# Reading an antibody interface with UPF0235 protein E3J93_05875

The binder covers a surface of UPF0235 protein E3J93_05875, from Chloroflexota, formed by a central helix, the C-terminal helix and tail, and an arginine-bearing loop that leads into a strand.

Target: MNTGMVIEKIKIWVQVHPNARRNEVQGEKDGIWQLKIAAPPVRGRANQELINFLSDVLQVSKSNLAIEKGLSRRRKLIDIRGLAQEQVKARFNDIIRQQL

Starting antibody Fv: VH: EVQLVESGGGLVQPGGSLRLSCAASGFTFSRSIMNWVRQAPGKGLEWVGEIGFRVSRYTTHYAESVKGRFTISRDDSKNSLYLQMNSLKTEDTAVYYCARNGVGLGDSPGSPSYSAPWGQGTTVTVSS VL: DIVMTQTPLSLSVTPGQPASISCKSSQSLQINPKYTTLNWVLQKPGQSPQRLIYEASYRDSGVPDRFSGSGSGTDFTLKISRVEAEDVGVYYCMQSLDSRTFGQGTKLEIK

The predicted pose of the binder on its target:
Amino acid sequence: MNTGMVIEKIKIWVQVHPNARRNEVQGEKDGIWQLKIAAPPVRGRANQELINFLSDVLQVSKSNLAIEKGLSRRRKLIDIRGLAQEQVKARFNDIIRQQL
Amino acid sequence: EVQLVESGGGLVQPGGSLRLSCAASGFTFSRSIMNWVRQAPGKGLEWVGEIGFRVSRYTTHYAESVKGRFTISRDDSKNSLYLQMNSLKTEDTAVYYCARNGVGLGDSPGSPSYSAPWGQGTTVTVSS
Amino acid sequence: DIVMTQTPLSLSVTPGQPASISCKSSQSLQINPKYTTLNWVLQKPGQSPQRLIYEASYRDSGVPDRFSGSGSGTDFTLKISRVEAEDVGVYYCMQSLDSRTFGQGTKLEIK
């Protein structure tokens, strides 16, 4: 039997805390993932670092990530291709456990 | 199964340098935050510094007492952590331990990935 | 910096009796919604430190169930329900929220 692959497309809300000393996942509050980003919030540097961080945490290519809303805001809606909601949650939780 | 083995300690004069190594095995070193912790003779535990992994861009952070003199690095291909100590002072005399943060990968209680191993330590003596 | 304060600093216990060690942090150690960044570490005489408890209340692998941790926010407790001779050593609480800071240590002895 030949089973076709369906590429998941999901969206998550993140709250970015820029100027952090390192990139971290700080948990989820009311459906919004709290992320510390080690970059200043100027000239798109925090946004670039956010995408780099998410690519590494979620183990997806950067081309599968986009900031749909909040380019100039700390609260951002992120489009993710190639993962289900529960996979994203699991990978964020794995990072939190390594931070503990 | 999970092991950390420190080496490179020794006797050195104030102002000298040493490089400590920590060999890791039995866990996914490349996805672990690693720390150096020290203990001066007869004293408590003191955090020295940390180094992240890829997701944090391998950023390092140091206790104020060692900032500017000590440098933490890692080589994920060799499962090795390093501490370069320069401009050593008598107050740096201690047993130095490497340690892993976290609870490992996954949610399997009682597995080796839930241990937080400490090595045996390596002794640094800074004395004139 | 997050300051960790342990009481007592020394504890002498008759074998078979309970022991209790308090640890207070200068700020909350909670990460929403469910993580607690408080650990207990034991250093037995002549040995390297070993983690006993993570996330305030979870025993590490191989730790006897007579050890229990509790607390949240800024106030934490380690209890030993029945102290045994092998439990002697120095107990440290340690926060892992921001940098790593240890309490002063509590030396447990058998009297």

All structures and binding effects here are computed predictions, not measurements. H: and L: mark the antibody's heavy and light chains, each numbered sequentially; unprefixed residues belong to the target. Each mutant is built on the baseline, the best design so far.

## 1. H:Val55→Pro

Is H:Val55→Pro expected to keep, gain or lose binding?

Prediction: Likely to keep it; the baseline stays.

In CDR-H2, valine rests against Phe53, Asp56, Val57 and Ile95, while its backbone hydrogen-bonds to Asn23. Proline retains everything except Ile95, and H:His61 gains a hydrogen bond to Arg21, which apparently suffices in this setting.

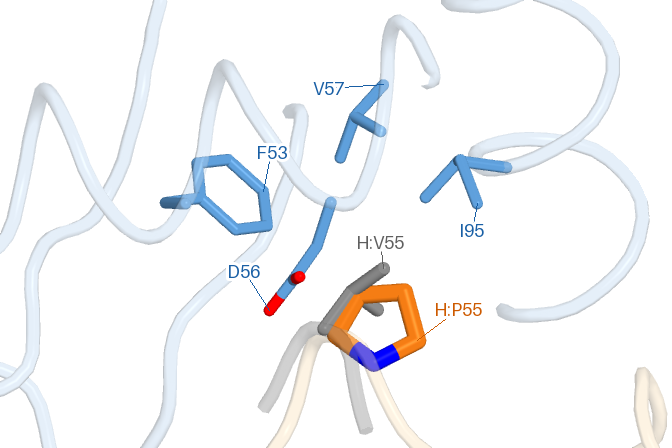
H:Val55→Pro, old side chain gray and new orange, with target Phe53, Asp56, Val57 and Ile95 in blue. These views use one predicted model apiece and draw its polar contacts as dashes; the discussion ignores those that don't recur across predictions.

## 2. H:Asn101→Tyr

Would H:Asn101→Tyr bind better or worse than the baseline?

Prediction: Worse, so asparagine stays.

This CDR-H3 asparagine grazes Gln98, Gln99 and Leu100. Tyrosine grazes only Gln98; its bulky ring may fit poorly beside the target's tail.

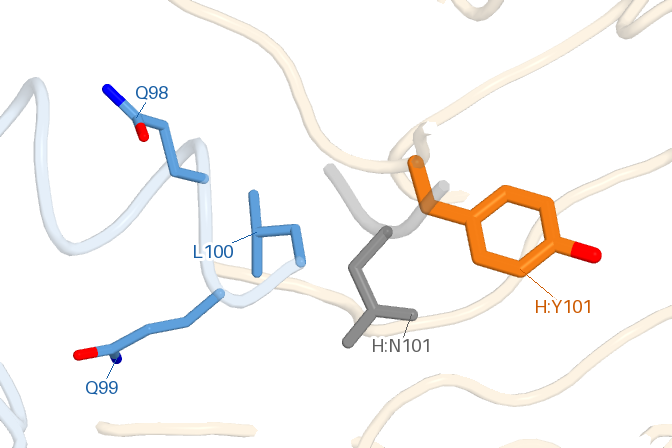
H:Asn101→Tyr with Gln98, Gln99 and Leu100.

## 3. H:Phe53→Asn

Might H:Phe53→Asn bind more poorly?

Prediction: Yes, poorer binding is expected; the mutation is dropped.

The CDR-H2 ring lies against Ile95 and Gln98. Asparagine instead hydrogen-bonds to Gln98, while H:Arg54 loses its packing against Asp56 and H:Val55 its bond to Asn23. The ring may help seat the loop.

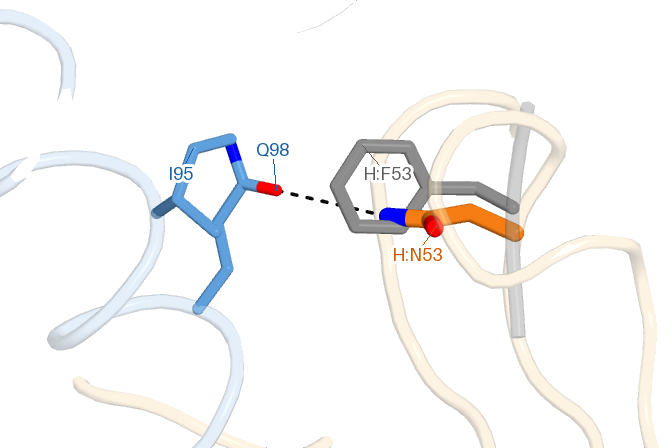
H:Phe53→Asn with Ile95 and Gln98.

## 4. H:Val103→Pro

Should H:Val103→Pro keep, gain or lose binding?

Prediction: Likely to lose binding; valine stays.

This CDR-H3 valine contacts Arg97 through packing and a backbone-to-backbone hydrogen bond. Proline loses both, and contacts shift elsewhere. Its constrained backbone, lacking an amide hydrogen, is a plausible cause.

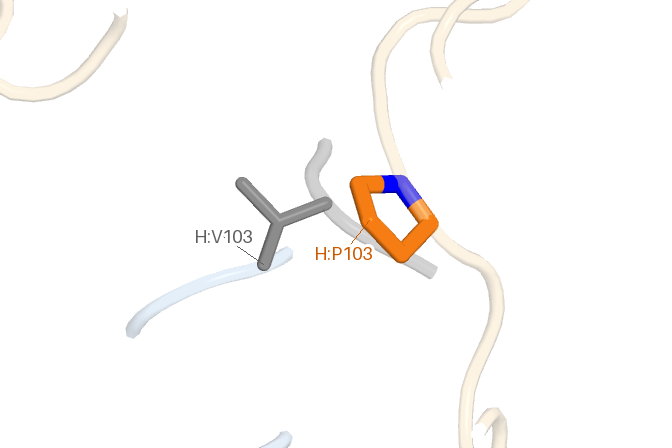
H:Val103→Pro, with the old binder laid onto the new pose.

## 5. L:Ser99→Ala

Would L:Ser99→Ala bind better or worse?

Prediction: Neither; about the same, and the baseline stands.

The CDR-L3 serine only brushes Arg21, and alanine makes no lasting contact, so the hydroxyl seems to contribute little.

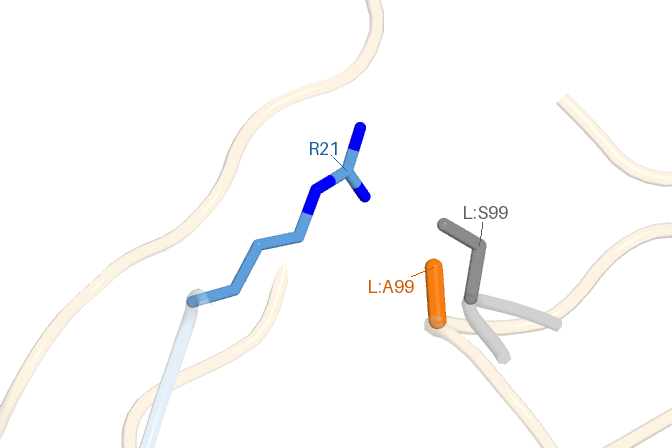
L:Ser99→Ala with Arg21.

## 6. H:Arg57→Gly/L:Asp98→Gly

Might H:Arg57→Gly/L:Asp98→Gly weaken binding?

Prediction: Yes, weaker binding is expected; neither mutation is kept.

Two salt bridges disappear, CDR-H2's to Glu49 and CDR-L3's to Arg21, and the antibody docks differently. Glycines may also loosen the loops, but neither mutation can be blamed alone.

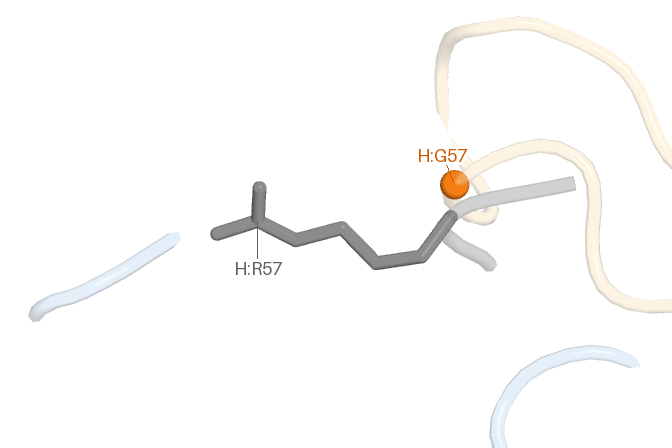
H:Arg57→Gly, with the old binder laid onto the new pose.

## 7. H:Ile33→Leu

Is H:Ile33→Leu likely to keep, gain or lose binding?

Prediction: Likely to lose it; isoleucine stays.

In CDR-H1, isoleucine leans on Gln99, whereas leucine finds no stable partner. Both are hydrophobic and equal in size, so the position of the branch probably matters.

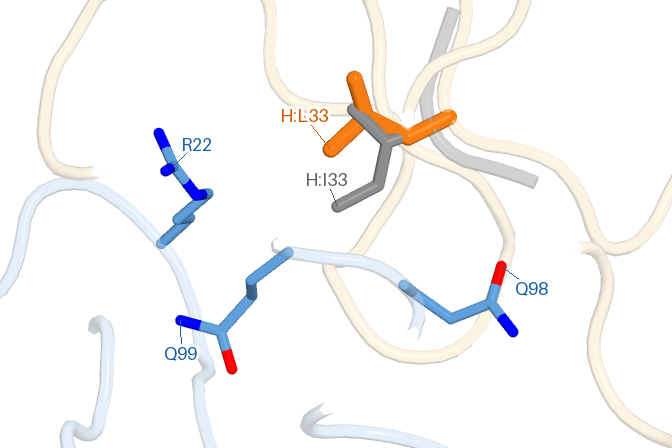
H:Ile33→Leu with Arg22, Gln98 and Gln99.

## 8. H:Ile33→His/H:Gly106→Asn

Would H:Ile33→His/H:Gly106→Asn bind better or worse?

Prediction: Worse than the baseline, which stands.

Histidine exchanges the Gln99 packing for glancing contacts with Arg22 and Gln98. In CDR-H3, asparagine loses glycine's faint contact with Arg97. The lost packing echoes the leucine mutant, though either mutation could contribute.

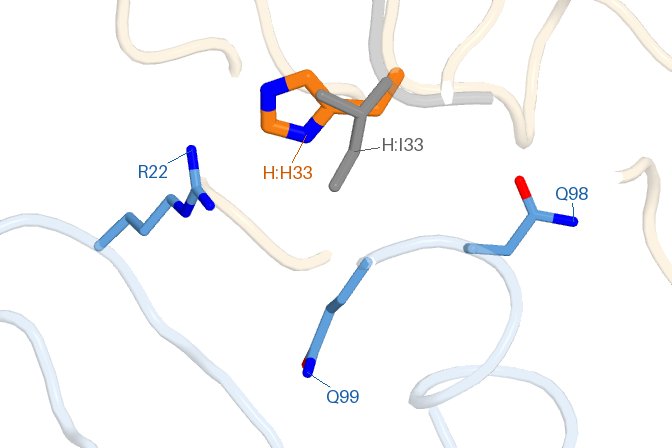
H:Ile33→His with Arg22, Gln98 and Gln99.

## 9. H:Arg57→Pro

Might H:Arg57→Pro bind more poorly?

Prediction: No; it should bind better, and becomes the baseline.

Proline gives up the Glu49 salt bridge and only skims Asn23 and Glu49. However, H:Ser56 gains a backbone-to-backbone hydrogen bond with Asn23, and H:Thr59 settles against Arg22. Unlike flexible glycine, proline may hold CDR-H2 in a shape worth more than the charge pair.

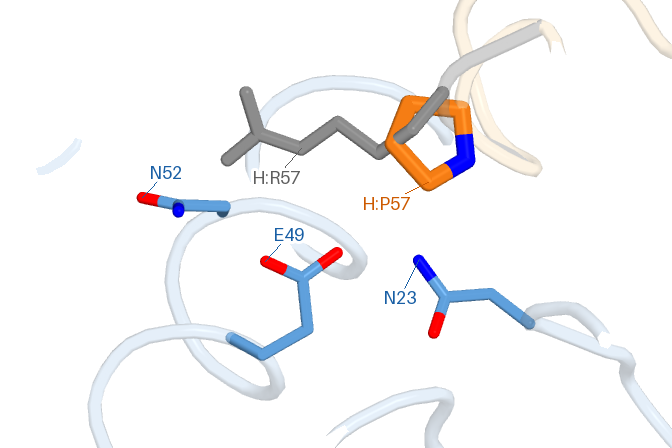
H:Arg57→Pro with Asn23, Glu49 and Asn52.

## 10. L:Ile31→Phe

Should L:Ile31→Phe keep, gain or lose binding?

Prediction: Likely to gain binding; it joins the baseline.

This CDR-L1 isoleucine packs only against Gln26. Phenylalanine also reaches Ile96, Gln99 and Leu100, probably burying more nonpolar surface between strand and helix. Hydrogen bonds rearrange too: L:Asn32 switches from Glu28 to Gln26, H:Asn101 gains one to Gln98, and H:His61 loses one to Arg21.

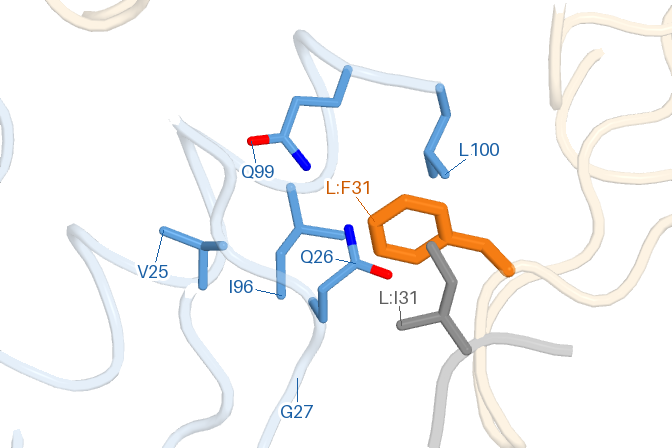
L:Ile31→Phe with Gln26, Ile96, Gln99 and Leu100.

## 11. H:Val55→Pro

Would H:Val55→Pro bind better or worse than the present baseline?

Prediction: Far worse; valine stays.

Proline now loses valine's packing, and both H:55 and H:Ser56 lose their backbone bonds to Asn23. With H:Pro57 present, a second proline may overconstrain the loop. A mutation tolerated in one background need not transfer to another.

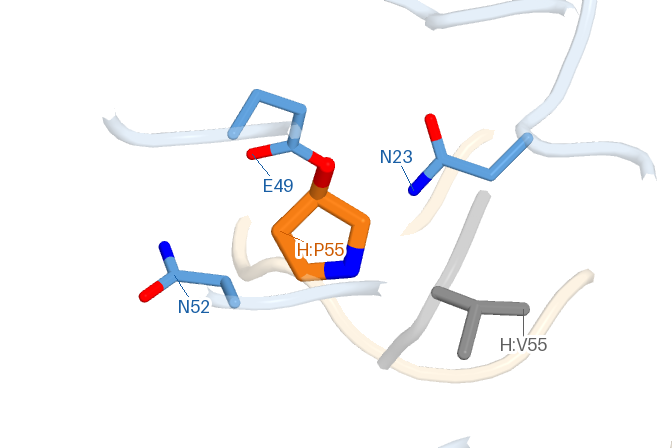
H:Val55→Pro with Asn23, Glu49 and Asn52, the old binder laid onto the new pose.

## 12. H:Arg31→His/L:Tyr35→Phe

Might H:Arg31→His/L:Tyr35→Phe bind more poorly?

Prediction: Yes, far poorer binding is expected; the pair is dropped.

The CDR-H1 arginine hydrogen-bonds to the Asp56 backbone and lies against Gln59; the shorter histidine merely grazes Gln98. In CDR-L1, phenylalanine preserves tyrosine's contacts with Ile96 and Leu100. This points toward the lost arginine, without isolating it.

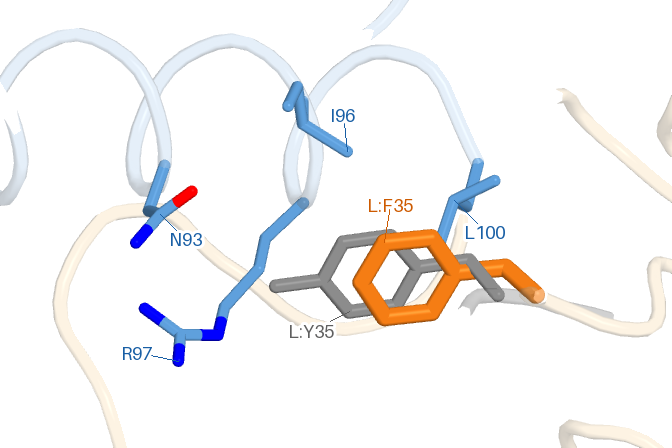
L:Tyr35→Phe with Asn93, Ile96, Arg97 and Leu100.

## 13. H:Arg54→Leu

Is H:Arg54→Leu expected to keep, gain or lose binding?

Prediction: Likely to lose a great deal; arginine stays.

This CDR-H2 arginine packs against Asp56 and forms a salt bridge with it, which neutral leucine cannot do. That may explain the loss, but the mutant cannot be placed reliably on the target, so its contacts are unknown.

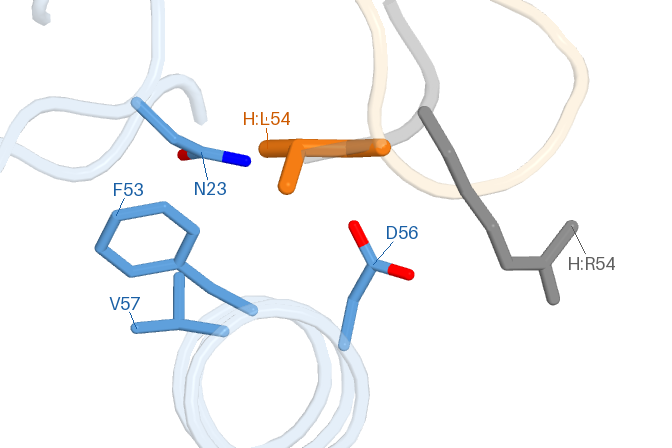
H:Arg54→Leu with Asn23, Phe53, Asp56 and Val57.

## 14. L:Tyr35→Phe/L:Thr37→Ala

Would L:Tyr35→Phe/L:Thr37→Ala bind better or worse?

Prediction: Better; both mutations enter the baseline.

Phenylalanine keeps Ile96 and Leu100 and adds Asn93 and Arg97, while alanine largely releases threonine's contact with Leu100. L:Glu55 leaves Leu100 for a salt bridge with Arg97, and the H:Ile33 backbone bonds to Gln98. Trimming both CDR-L1 side chains may let the helix settle closer; the credit belongs to the pair.

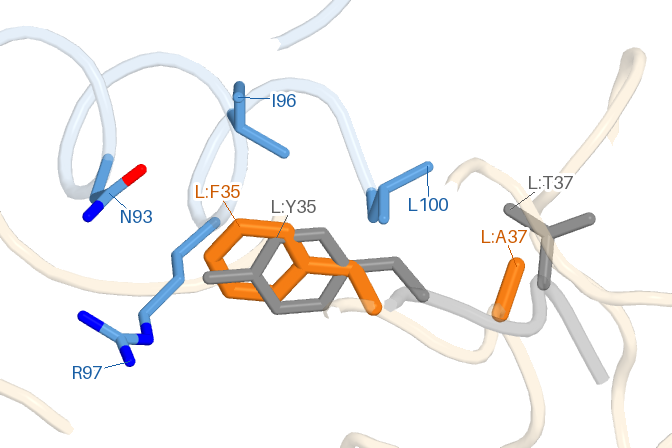
L:Tyr35→Phe/L:Thr37→Ala with Asn93, Ile96, Arg97 and Leu100.

## 15. L:Asn32→Gly

Might L:Asn32→Gly weaken binding?

Prediction: Yes, weaker binding is expected; asparagine stays.

This CDR-L1 side chain hydrogen-bonds to the Gln26 backbone. Glycine loses that bond, and L:Arg100 loses its own to Gln99. These losses apparently outweigh removing a close approach between the positive charges of L:Lys34 and Arg97.

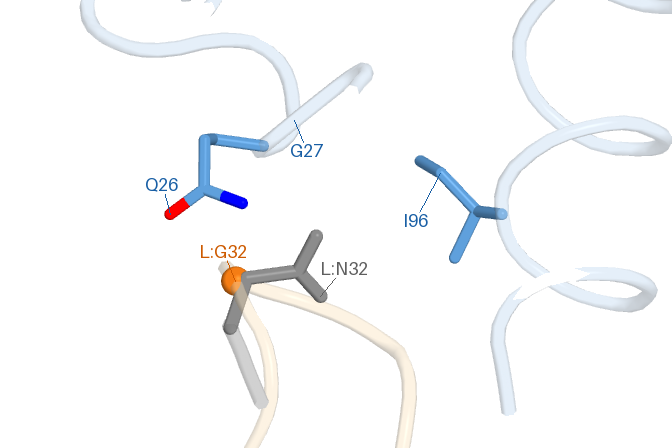
L:Asn32→Gly with Gln26, Gly27 and Ile96.

## What this target wants

The best design carries H:Arg57→Pro/L:Ile31→Phe/L:Tyr35→Phe/L:Thr37→Ala. It is predicted to bind far better than the start, with a confidently modelled interface.

Final design: VH: EVQLVESGGGLVQPGGSLRLSCAASGFTFSRSIMNWVRQAPGKGLEWVGEIGFRVSPYTTHYAESVKGRFTISRDDSKNSLYLQMNSLKTEDTAVYYCARNGVGLGDSPGSPSYSAPWGQGTTVTVSS VL: DIVMTQTPLSLSVTPGQPASISCKSSQSLQFNPKFTALNWVLQKPGQSPQRLIYEASYRDSGVPDRFSGSGSGTDFTLKISRVEAEDVGVYYCMQSLDSRTFGQGTKLEIK

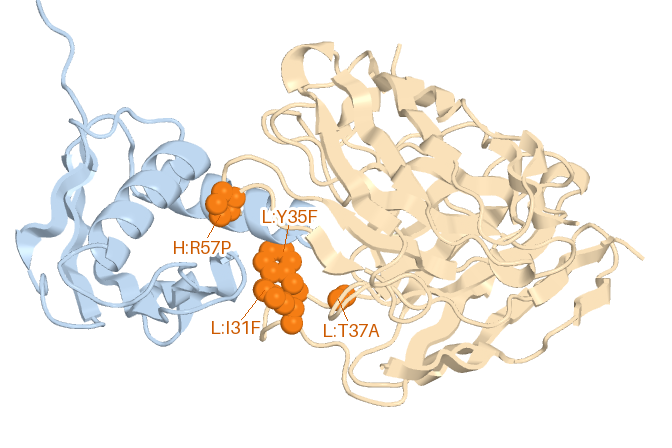
The final complex, target pale blue and binder pale orange, with mutated side chains as orange spheres.

Around Ile96 and Leu100, the predictions favor aromatic rings: L:Phe31, and L:Phe35 paired with small L:Ala37. Nearby, acidic L:Glu55 meets Arg97, branched H:Ile33 and H:Val103 fit the helix end, and H:Asn101 and L:Asn32 offer amides to the target's backbone.

At Asp56, they favor H:Arg54 for its charge and probably H:Arg31 for its reach. H:Val55 covers Phe53 and Val57, while H:Pro57 appears to support backbone bonding to Asn23. H:Phe53 is preferred over asparagine, although it is not a main contact in the final model.

The predictions argue against prolines at both H:55 and H:57, proline at H:103, tyrosine at H:101, and removing the side chains that bond to Asp56 and Gln26.